Substitutions in an antibody Fv against a Pseudoalteromonas PepSY domain-containing protein

The surface covered by this antibody Fv lay across a helix and the neighbouring strands of its target, a PepSY domain-containing protein from Pseudoalteromonas. Nothing here was measured: the structures were predicted, and each outcome came from a calculation on the predicted interface.

Target sequence: MRLSVCFLLFTCLTCTQVLGQTPKGEPISKKQAVELALAECQGRTLKITEQSDDYIVRILRDDGRVVDIRVDKKNGTVKKD

Starting Fv: VH: QVQLVQSGAEVKKPGASVKVSCKASGYTDTNYVYSWVRQAPGQGLEWMGVIFSDDEPDYAQKLQGRVTMTTDTSTSTAYMELRSLRSDDTAVYYCARIGDLEWSVWGQGTTVTVSS VL: DIQMTQSPSSLSASVGDRVTITCRASEDLIKPISWYQQKPGKAPKLLIYAANKHLTGVPSRFSGSGSGTDFTLTISSLQPEDFATYYCQQEMDFETFGQGTKLEIK

Predicted structure:
């Protein structure tokens, strides 16, 4: 009984809350899109473009390369361009 | 150690154009991002635009159509050209380069005076 | 555009005083903001980035804090060289600056 039920429940609840936690029926916010994009690709955000179905987050990586990360507005799915 | 050195002061008439250069020296990587900022006399800082190493520039809406930003990676030099100058374009123009450890390296500024 | 509103516009203080300058963003920021010091005739100088991280060589009397929409710069004991104009800047979506706070000697 060294793995407490609270620890396992907390881990599951935390994972569930992190992975899909947006208000029901609301698209993800610009801030949430940036959080998801930075989790995929570390760096500094340069520009956020809002399209009809996606956010495009432009990131300057530590190596000086610029990448665009596409984030779906409805579910937060990250697509790397 | 990284320095941005800008071209010298300019005096222009309304309707003319100005092109300001910004040369990077020191331990520079040609893949960084350059921002341009101006400051009218007695006023705050106004962002003008940014140029990405491998993409098209993005300009402030107010300046769209009058400004062109370019880079020459072989000389580590960024350029900003402002066309159809007006008296309210009188300002000090700064370049700033974004890098990982030198997050905001600024040029010394270029004074552009627009007067008839 | 994300707008940055600084308060106050100007501030008079004496050497040794503690001062606080605030900056409010028009929308939540994921990435903290930067604080710049500018003296007359000089380019702006970065002091604080990521809301609370010092650039190398910045004195410890400068501190930044805040998150979301509300951010502060604090100078714990003013020195003669600290009288300048201070700007906040957001870097989440392009770069926009607050209108500045002029810190003057009393």
């Amino acid at each position: 009984m060294r793995l407490s039920v609270c620890f396992l429940l907390f881990t599951c609840l935390t994972c569930t809350q992190v992975l899909g936690q947006t208000p029901k029926g609301e698209p993800i916010s610009k801030k949430q899109a940036v959080e998801l994009a930075l989790a995929e690709c570390q760096g500094r955000t340069l520009k956020i473009t809002e399209q009809s179905d996606d956010y495009i987050v432009r990131i300057l990586r530590d190596d000086g390369r610029v990448v665009d990360i596409r984030v779906d507005k409805k579910n937060g799915t990250v697509k790397k361009d | 150690q990284v320095q941005l050195v800008q071209s010298g002061a300019e005096v222009k008439k309304p309707g003319a154009s100005v092109k300001v250069s910004c040369k990077a020296s020191g331990y520079t990587d040609t893949n960084y991002v350059y921002s341009w900022v101006r400051q009218a006399p007695g006023q705050g800082l106004e962002w003008m635009g940014v140029i990405f190493s491998d993409d098209e520039p993005d300009y402030a809406q107010k300046l769209q159509g009058r400004v062109t930003m370019t880079t020459d990676t072989s000389t580590s030099t960024a350029y900003m050209e402002l066309r159809s100058l007006r008296s309210d374009d009188t300002a000090v123009y700064y370049c700033a380069r974004i890098g990982d450890l030198e997050w905001s390296v600024w040029g010394q500024g270029t004074t552009v005076t627009v007067s008839s | 555009d994300i707008q940055m509103t600084q308060s106050p516009s100007s501030l008079s203080a004496s050497v040794g005083d503690r001062v606080t300058i605030t900056c409010r963003a028009s929308e939540d920021l994921i990435k903290p903001i930067s604080w710049y010091q500018q003296k007359p005739g000089k380019a702006p100088k970065l002091l604080i980035y990521a809301a609370n991280k010092h650039l190398t060589g910045v004195p410890s009397r400068f501190s930044g804090s805040g998150s979301g929409t509300d951010f502060t710069l604090t100078i714990s004991s003013l020195q003669p060289e600290d009288f300048a104009t201070y700007y906040c800047q957001q870097e989440m979506d392009f770069e926009t600056f607050g209108q500045g706070t002029k810190l003057e000697i009393k």

Binder residues carry HC (heavy chain) or LC (light chain), and all others belong to the target. Numbering runs sequentially along each chain and follows no antibody scheme. Each round began from the best design so far, called the parent sequence.

Round 1. Methionine went in place of HC Phe52 and glycine in place of HC Ser53. The starting Fv had no reliable placement on the target, so neither old residue had assignable contacts. The calculation was indifferent to the pair. The placement stayed uncertain, and neither substitution was kept.

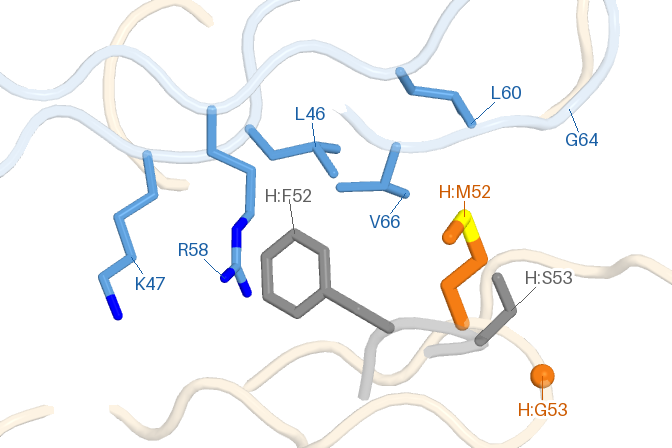
Methionine in place of HC Phe52 and glycine in place of HC Ser53, with old side chains gray, new ones orange, and target residues including Leu46, Arg58 and Val66 blue. Throughout, dashed lines are the polar contacts of just the one model drawn; some don't hold up in repeat predictions, and the text doesn't count them.

Round 2. Leucine was tried in place of HC Phe52, with valine in place of LC Ile30, again with no dependable earlier contacts. This pair was favored by the calculation and gave the new parent sequence. A defined complex emerged, with HC Leu52 against Leu46 and Val66 on the strands and LC Val30 against Lys31, Val34 and Glu35 on the helix. Better hydrophobic fit at either site could account for it.

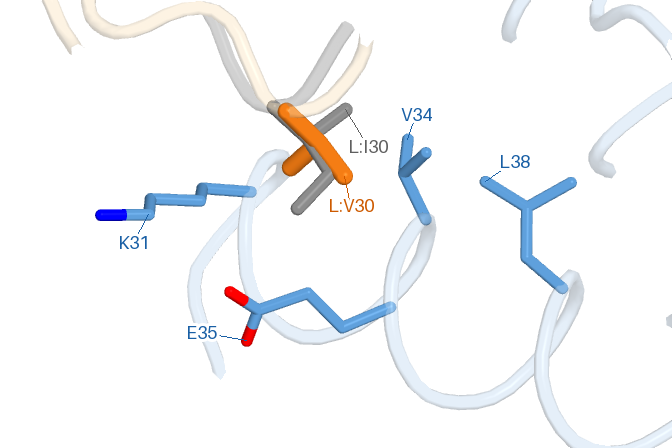
Valine in place of LC Ile30, beside target Lys31, Val34, Glu35 and Leu38.

Round 3. Serine went in place of LC Asp93, a CDR-L3 residue that formed a salt bridge with Lys30, rested against Ile48 and hydrogen-bonded to its backbone. The calculation disfavored it. The Fv could no longer be placed reliably, perhaps because serine lacked the charge and reach for those interactions.

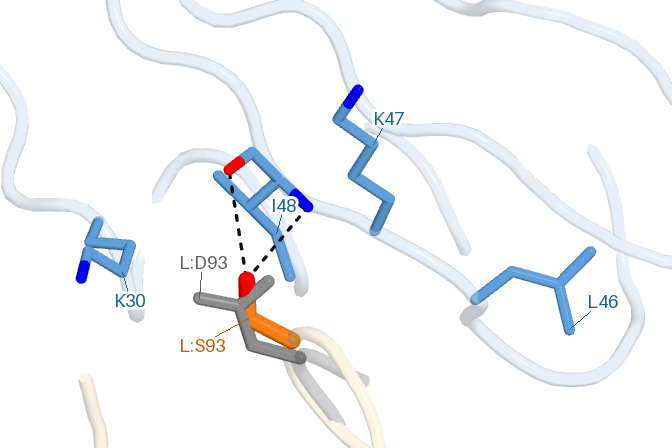
Serine in place of LC Asp93, near target Lys30 and Ile48.

Round 4. Glutamate was put in place of LC Asp93, the same partner of Lys30 and Ile48. It was disfavored as well, and the binding mode became uncertain. Since glutamate kept the charge but added a methylene, the exact position of the carboxylate probably mattered.

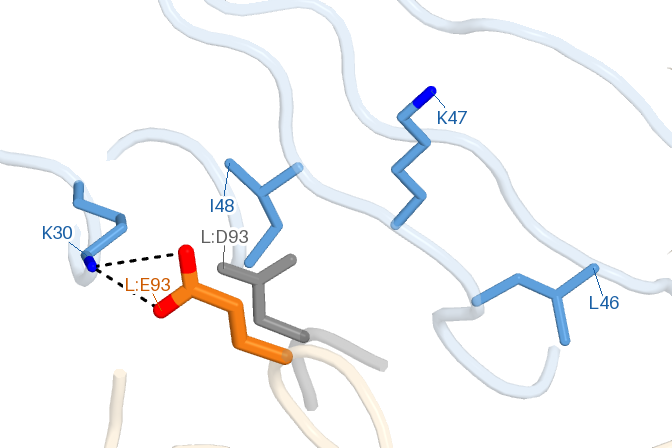
Glutamate in place of LC Asp93, near target Lys30 and Ile48.

Round 5. Aspartate went in place of HC Ile98, which lay against Arg44, and asparagine in place of HC Asp100, which had no consistent partner. The result was level with the parent sequence, which stayed. HC Asp98 made a salt bridge with Arg44, and HC Asn100 a hydrogen bond with Asp62. Salt bridges also appeared from HC Asp58 to Arg58 and from LC Asp28 to Lys31, while HC Leu52 left Leu46 and HC Asp55 lost its bridge to Arg58. The gains and losses may have cancelled.

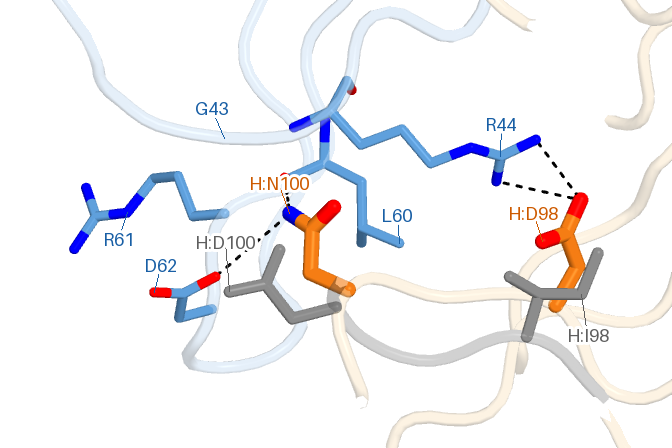
Aspartate in place of HC Ile98 and asparagine in place of HC Asp100, with target Arg44 and Asp62.

Round 6. Leucine was tried in place of LC Val30, which sat against Lys31, Val34 and Glu35. The substitution was disfavored by the calculation, and no trustworthy complex remained. The space against the helix may have been too tight for a longer side chain.

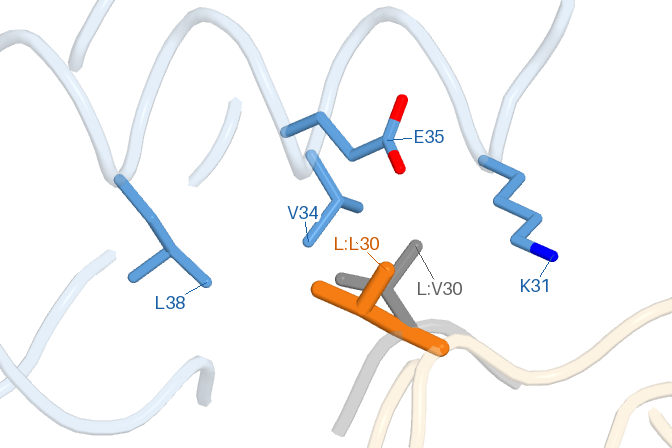
Leucine in place of LC Val30, beside target Lys31, Val34 and Glu35.

Round 7. Arginine went in place of LC Lys31, which grazed Leu38 and Gly43 through Thr45, and aspartate in place of LC Glu95, a salt-bridge partner of Arg44. The calculation showed no preference, so neither was retained. LC Arg31 found no steady partner, LC Asp95 kept the bridge, and HC Glu102 added another to Arg44. Conserving both charges apparently changed little.

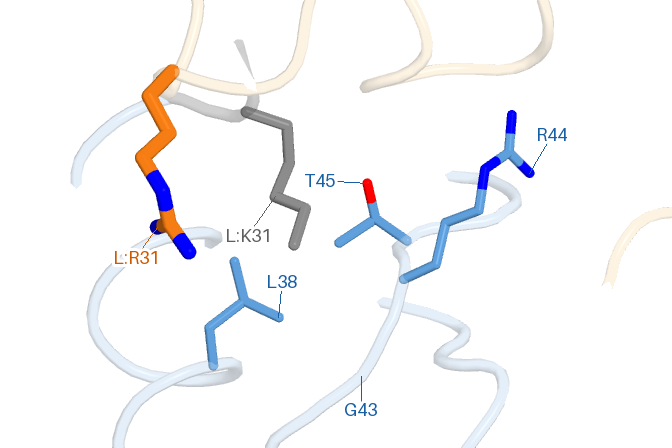
Arginine in place of LC Lys31, near target Leu38, Gly43, Arg44 and Thr45.

Round 8. Histidine was put in place of HC Ile98, which leaned on Arg44. It was neither favored nor disfavored, and isoleucine stayed. Histidine also lay against Arg44, although LC Glu95 lost its salt bridge there. Together with round 5, this suggested a tolerant position.

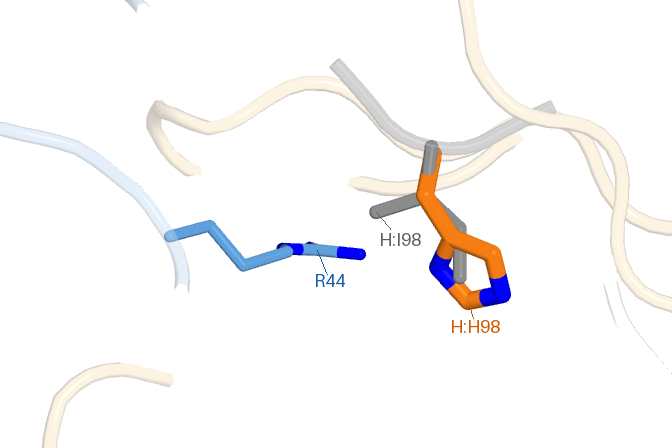
Histidine in place of HC Ile98, beside target Arg44.

Round 9. Tyrosine went in place of HC Leu52, which touched Leu46 and Val66. The calculation favored it, and it joined the parent sequence. The tyrosine lay against Leu46 and Arg58, while HC Ile98 reached Leu60 and LC Met92 reached Ile48. A ring with a polar tip plausibly suited a patch shared by a leucine and an arginine.

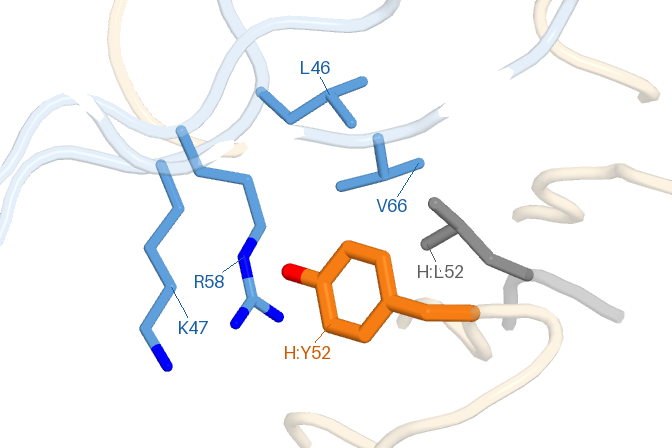
Tyrosine in place of HC Leu52, among target Leu46, Arg58 and Val66.

Round 10. This round put aspartate in place of HC Asn31, alanine in place of LC Met92 and serine in place of LC Asp93. The asparagine had touched Gly64, and the old aspartate had held Lys30 and Ile48. The methionine had contacted Lys30, Val34 and Ile48, with a hydrogen bond from its backbone to Thr45. The set was strongly disfavored and left the Fv without a reliable placement. Serine had already been unfavorable alone, and trimming the methionine may have added to the cost.

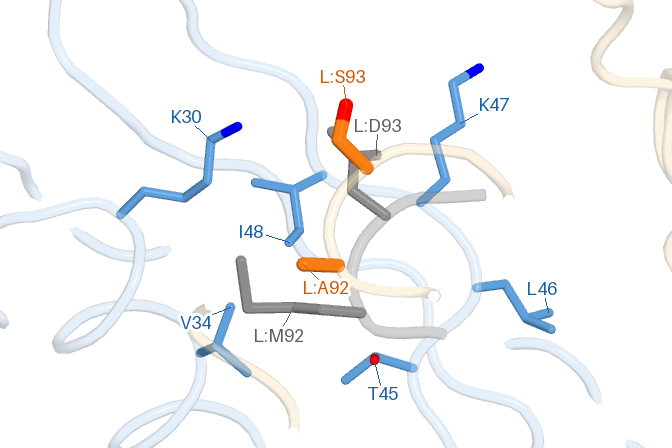
Alanine in place of LC Met92 and serine in place of LC Asp93, overlaid on the earlier design's pose near target Lys30, Val34 and Ile48.

Round 11. Phenylalanine was tried in place of HC Tyr52, the neighbour of Leu46 and Arg58. The calculation disfavored it by a wide margin. The ring kept both contacts and added Val66, but HC Val33 lost Leu46, HC Ile98 lost Leu60, and the salt bridge from HC Asp55 to Arg58 broke. The hydroxyl may have helped seat the heavy chain, although no hydrogen bond from it was evident.

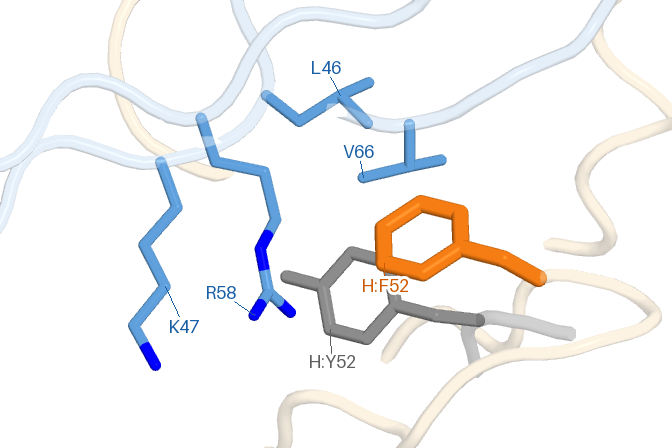
Phenylalanine in place of HC Tyr52, among target Leu46, Arg58 and Val66.

Round 12. Glutamate again went in place of LC Asp93, which still engaged Lys30 and Ile48, now with HC Tyr52 present. It was heavily disfavored. The salt bridge survived, but the packing and hydrogen bond at Ile48 vanished, as did the backbone bond from LC Met92 to Thr45. The longer acid probably disturbed the fit of CDR-L3 along the strand.

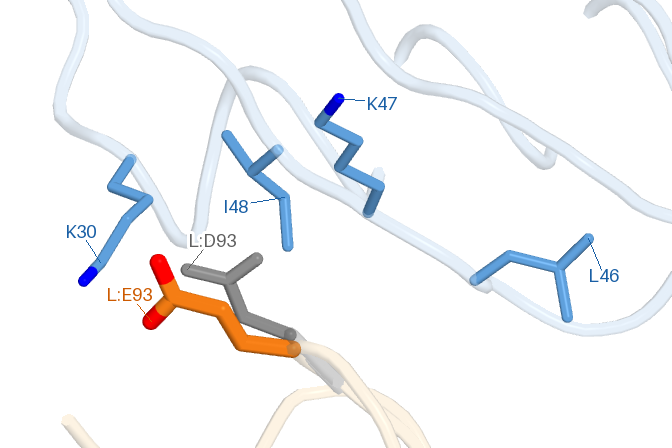
Glutamate in place of LC Asp93, with target Lys30, Leu46, Lys47 and Ile48.

Round 13. Lysine went in place of HC Asp55, glycine in place of HC Glu102 and serine in place of HC Trp103. The aspartate had formed a salt bridge with Arg58, the glutamate had no regular contact, and the tryptophan had brushed Arg44. The combination was favored by the calculation and carried forward. HC Lys55 lay along Arg58 and Val66 despite the like charge, while the other new residues made no lasting contact. HC Asp58 bridged to Arg58, HC Tyr52 gained Val66 and the HC Gly99 backbone hydrogen-bonded to Arg44, though HC Ile98 lost Leu60. Added packing or a less bulky CDR-H3 could have helped, but no substitution was tested alone.

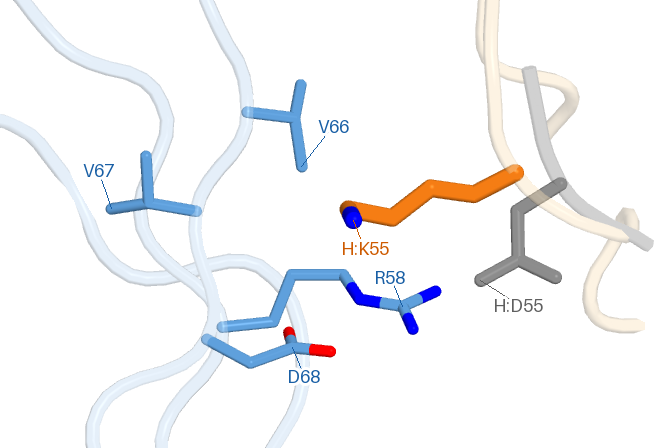
Lysine in place of HC Asp55, near target Arg58, Val66 and Asp68.

Round 14. The substitutions were histidine in place of HC Tyr52, leucine in place of LC Met92 and tryptophan in place of LC Phe94. The tyrosine had covered Leu46, Arg58 and Val66, and the methionine had engaged Val34, Ile48 and Thr45. The phenylalanine had touched Lys47 and paired backbone to backbone with Leu46. The calculation strongly disfavored the set. Histidine kept only Val66, leucine lay against Thr45, Lys47 and Ile48, and tryptophan had no stable contact. HC Asn31, HC Leu101 and LC Glu27 also lost interactions with Gly64, Arg44 and Lys30, respectively. Losing the backbone pairing may have mattered, but the effects could not be separated.

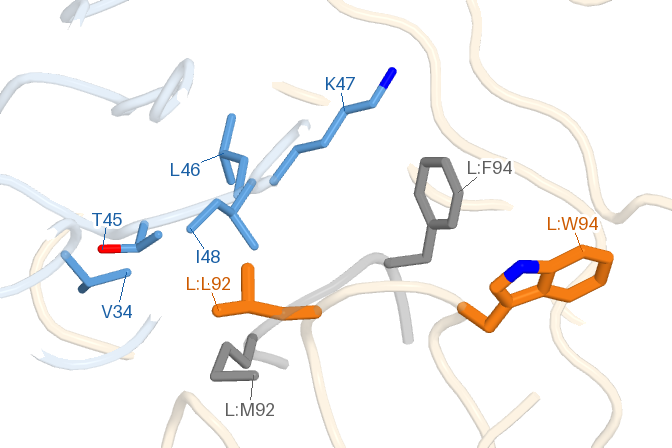
Leucine in place of LC Met92 and tryptophan in place of LC Phe94, with the old binder overlaid on the new pose near target Val34 and Thr45 through Ile48.

Round 15. Asparagine went in place of each of HC Asp58, LC Glu27 and LC Asp93. The first had bridged to Lys47 and Arg58, and the other two to Lys30. This variant was disfavored by the calculation. HC Asn58 only skimmed Lys47 and LC Asn27 disengaged, while LC Asn93 touched Lys47 and hydrogen-bonded to the backbones of Leu46 and Ile48. The light chain gained other contacts, but HC Tyr52 left Val66, and HC Ile98 and HC Gly99 left Arg44. The new contacts apparently could not replace charge pairing on this basic surface.

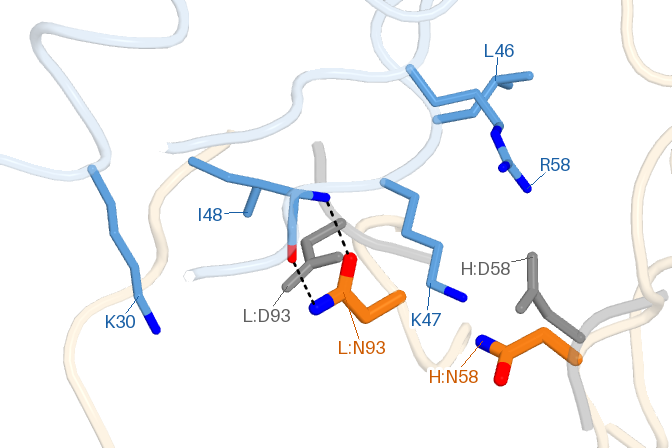
Asparagine in place of both LC Asp93 and HC Asp58, near target Lys30, Lys47 and Arg58.

Round 16. Serine was put in place of HC Asp100, which sat near the like-charged Asp62, and alanine in place of LC Met92, the partner of Val34, Ile48 and Thr45. The pair was sharply disfavored. HC Ser100 touched and hydrogen-bonded to Asp62, but LC Ala92 scarcely reached Lys47 and Ile48. LC Val30 gained Lys30, whereas HC Val33 lost Leu60, and HC Ile98 and HC Gly99 lost Arg44. Missing methionine packing was a plausible cause, though it was not isolated.

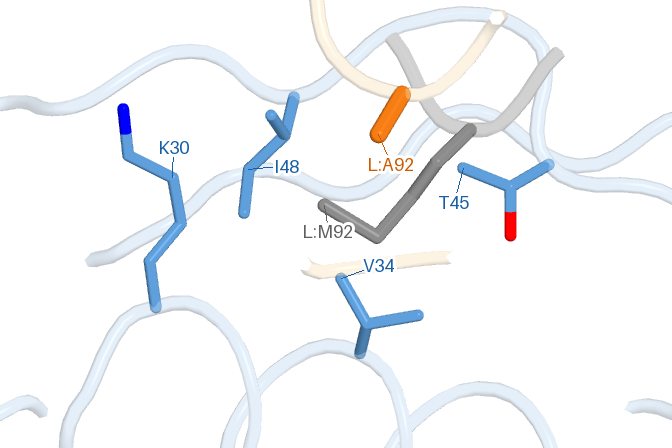
Alanine in place of LC Met92, near target Val34, Thr45 and Ile48.

Round 17. Aspartate went in place of HC Asn31, which rested on Gly64, and serine in place of HC Gly99, whose backbone bonded to Arg44. The calculation rated this about equal to the parent sequence, which was retained. HC Asp31 lightly brushed Gly64 and Arg65, and HC Leu101 lost Arg44. HC Ser99 kept the hydrogen bond, presumably because it ran through the main chain.

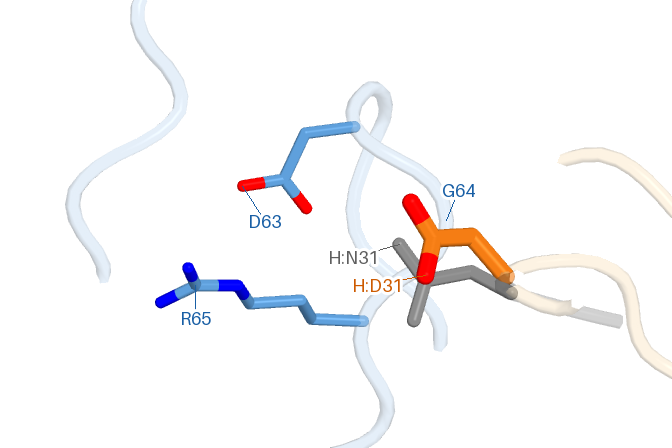
Aspartate in place of HC Asn31, beside target Asp63, Gly64 and Arg65.

The best design came from round 13 and differed from the start at HC Tyr52, HC Lys55, HC Gly102, HC Ser103 and LC Val30. It was strongly favored over the starting Fv, although its predicted interface was only moderately confident.

Final Fv: VH: QVQLVQSGAEVKKPGASVKVSCKASGYTDTNYVYSWVRQAPGQGLEWMGVIYSDKEPDYAQKLQGRVTMTTDTSTSTAYMELRSLRSDDTAVYYCARIGDLGSSVWGQGTTVTVSS VL: DIQMTQSPSSLSASVGDRVTITCRASEDLVKPISWYQQKPGKAPKLLIYAANKHLTGVPSRFSGSGSGTDFTLTISSLQPEDFATYYCQQEMDFETFGQGTKLEIK

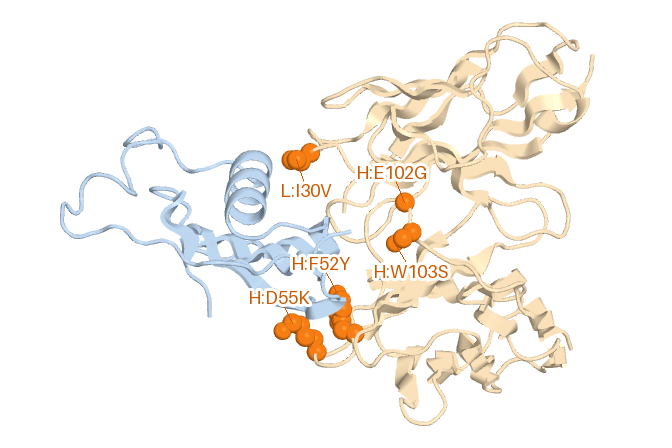
The whole final complex, with the target pale blue, the binder pale orange and side chains that differ from the start as orange spheres.

Overall, the predictions favored a binder that laid CDR-L3 along the target strand from Thr45 to Ile48. Aspartate was preferred at LC 93, where it reached both Lys30 and the Ile48 backbone. Beside it, LC Met92 supplied a long hydrophobic side chain and LC Phe94 aromatic packing and backbone pairing, though both were changed only in combinations. The calculation also preferred a compact valine at LC 30 against the helix, and tyrosine at HC 52 over Leu46, Arg58 and Val66.

Acids facing Lys30, Lys47 and Arg58 appeared useful as a group, and LC Glu91 paired with Arg44 in the final model. Charge matching was not a complete guide, however, since the best design carried HC Lys55 beside Arg58, and HC 98 accepted quite different side chains next to Arg44. The predictions argued against serine or glutamate at LC 93, leucine at LC 30 and phenylalanine at HC 52, and more tentatively against shrinking LC Met92 or neutralizing several interface acids together.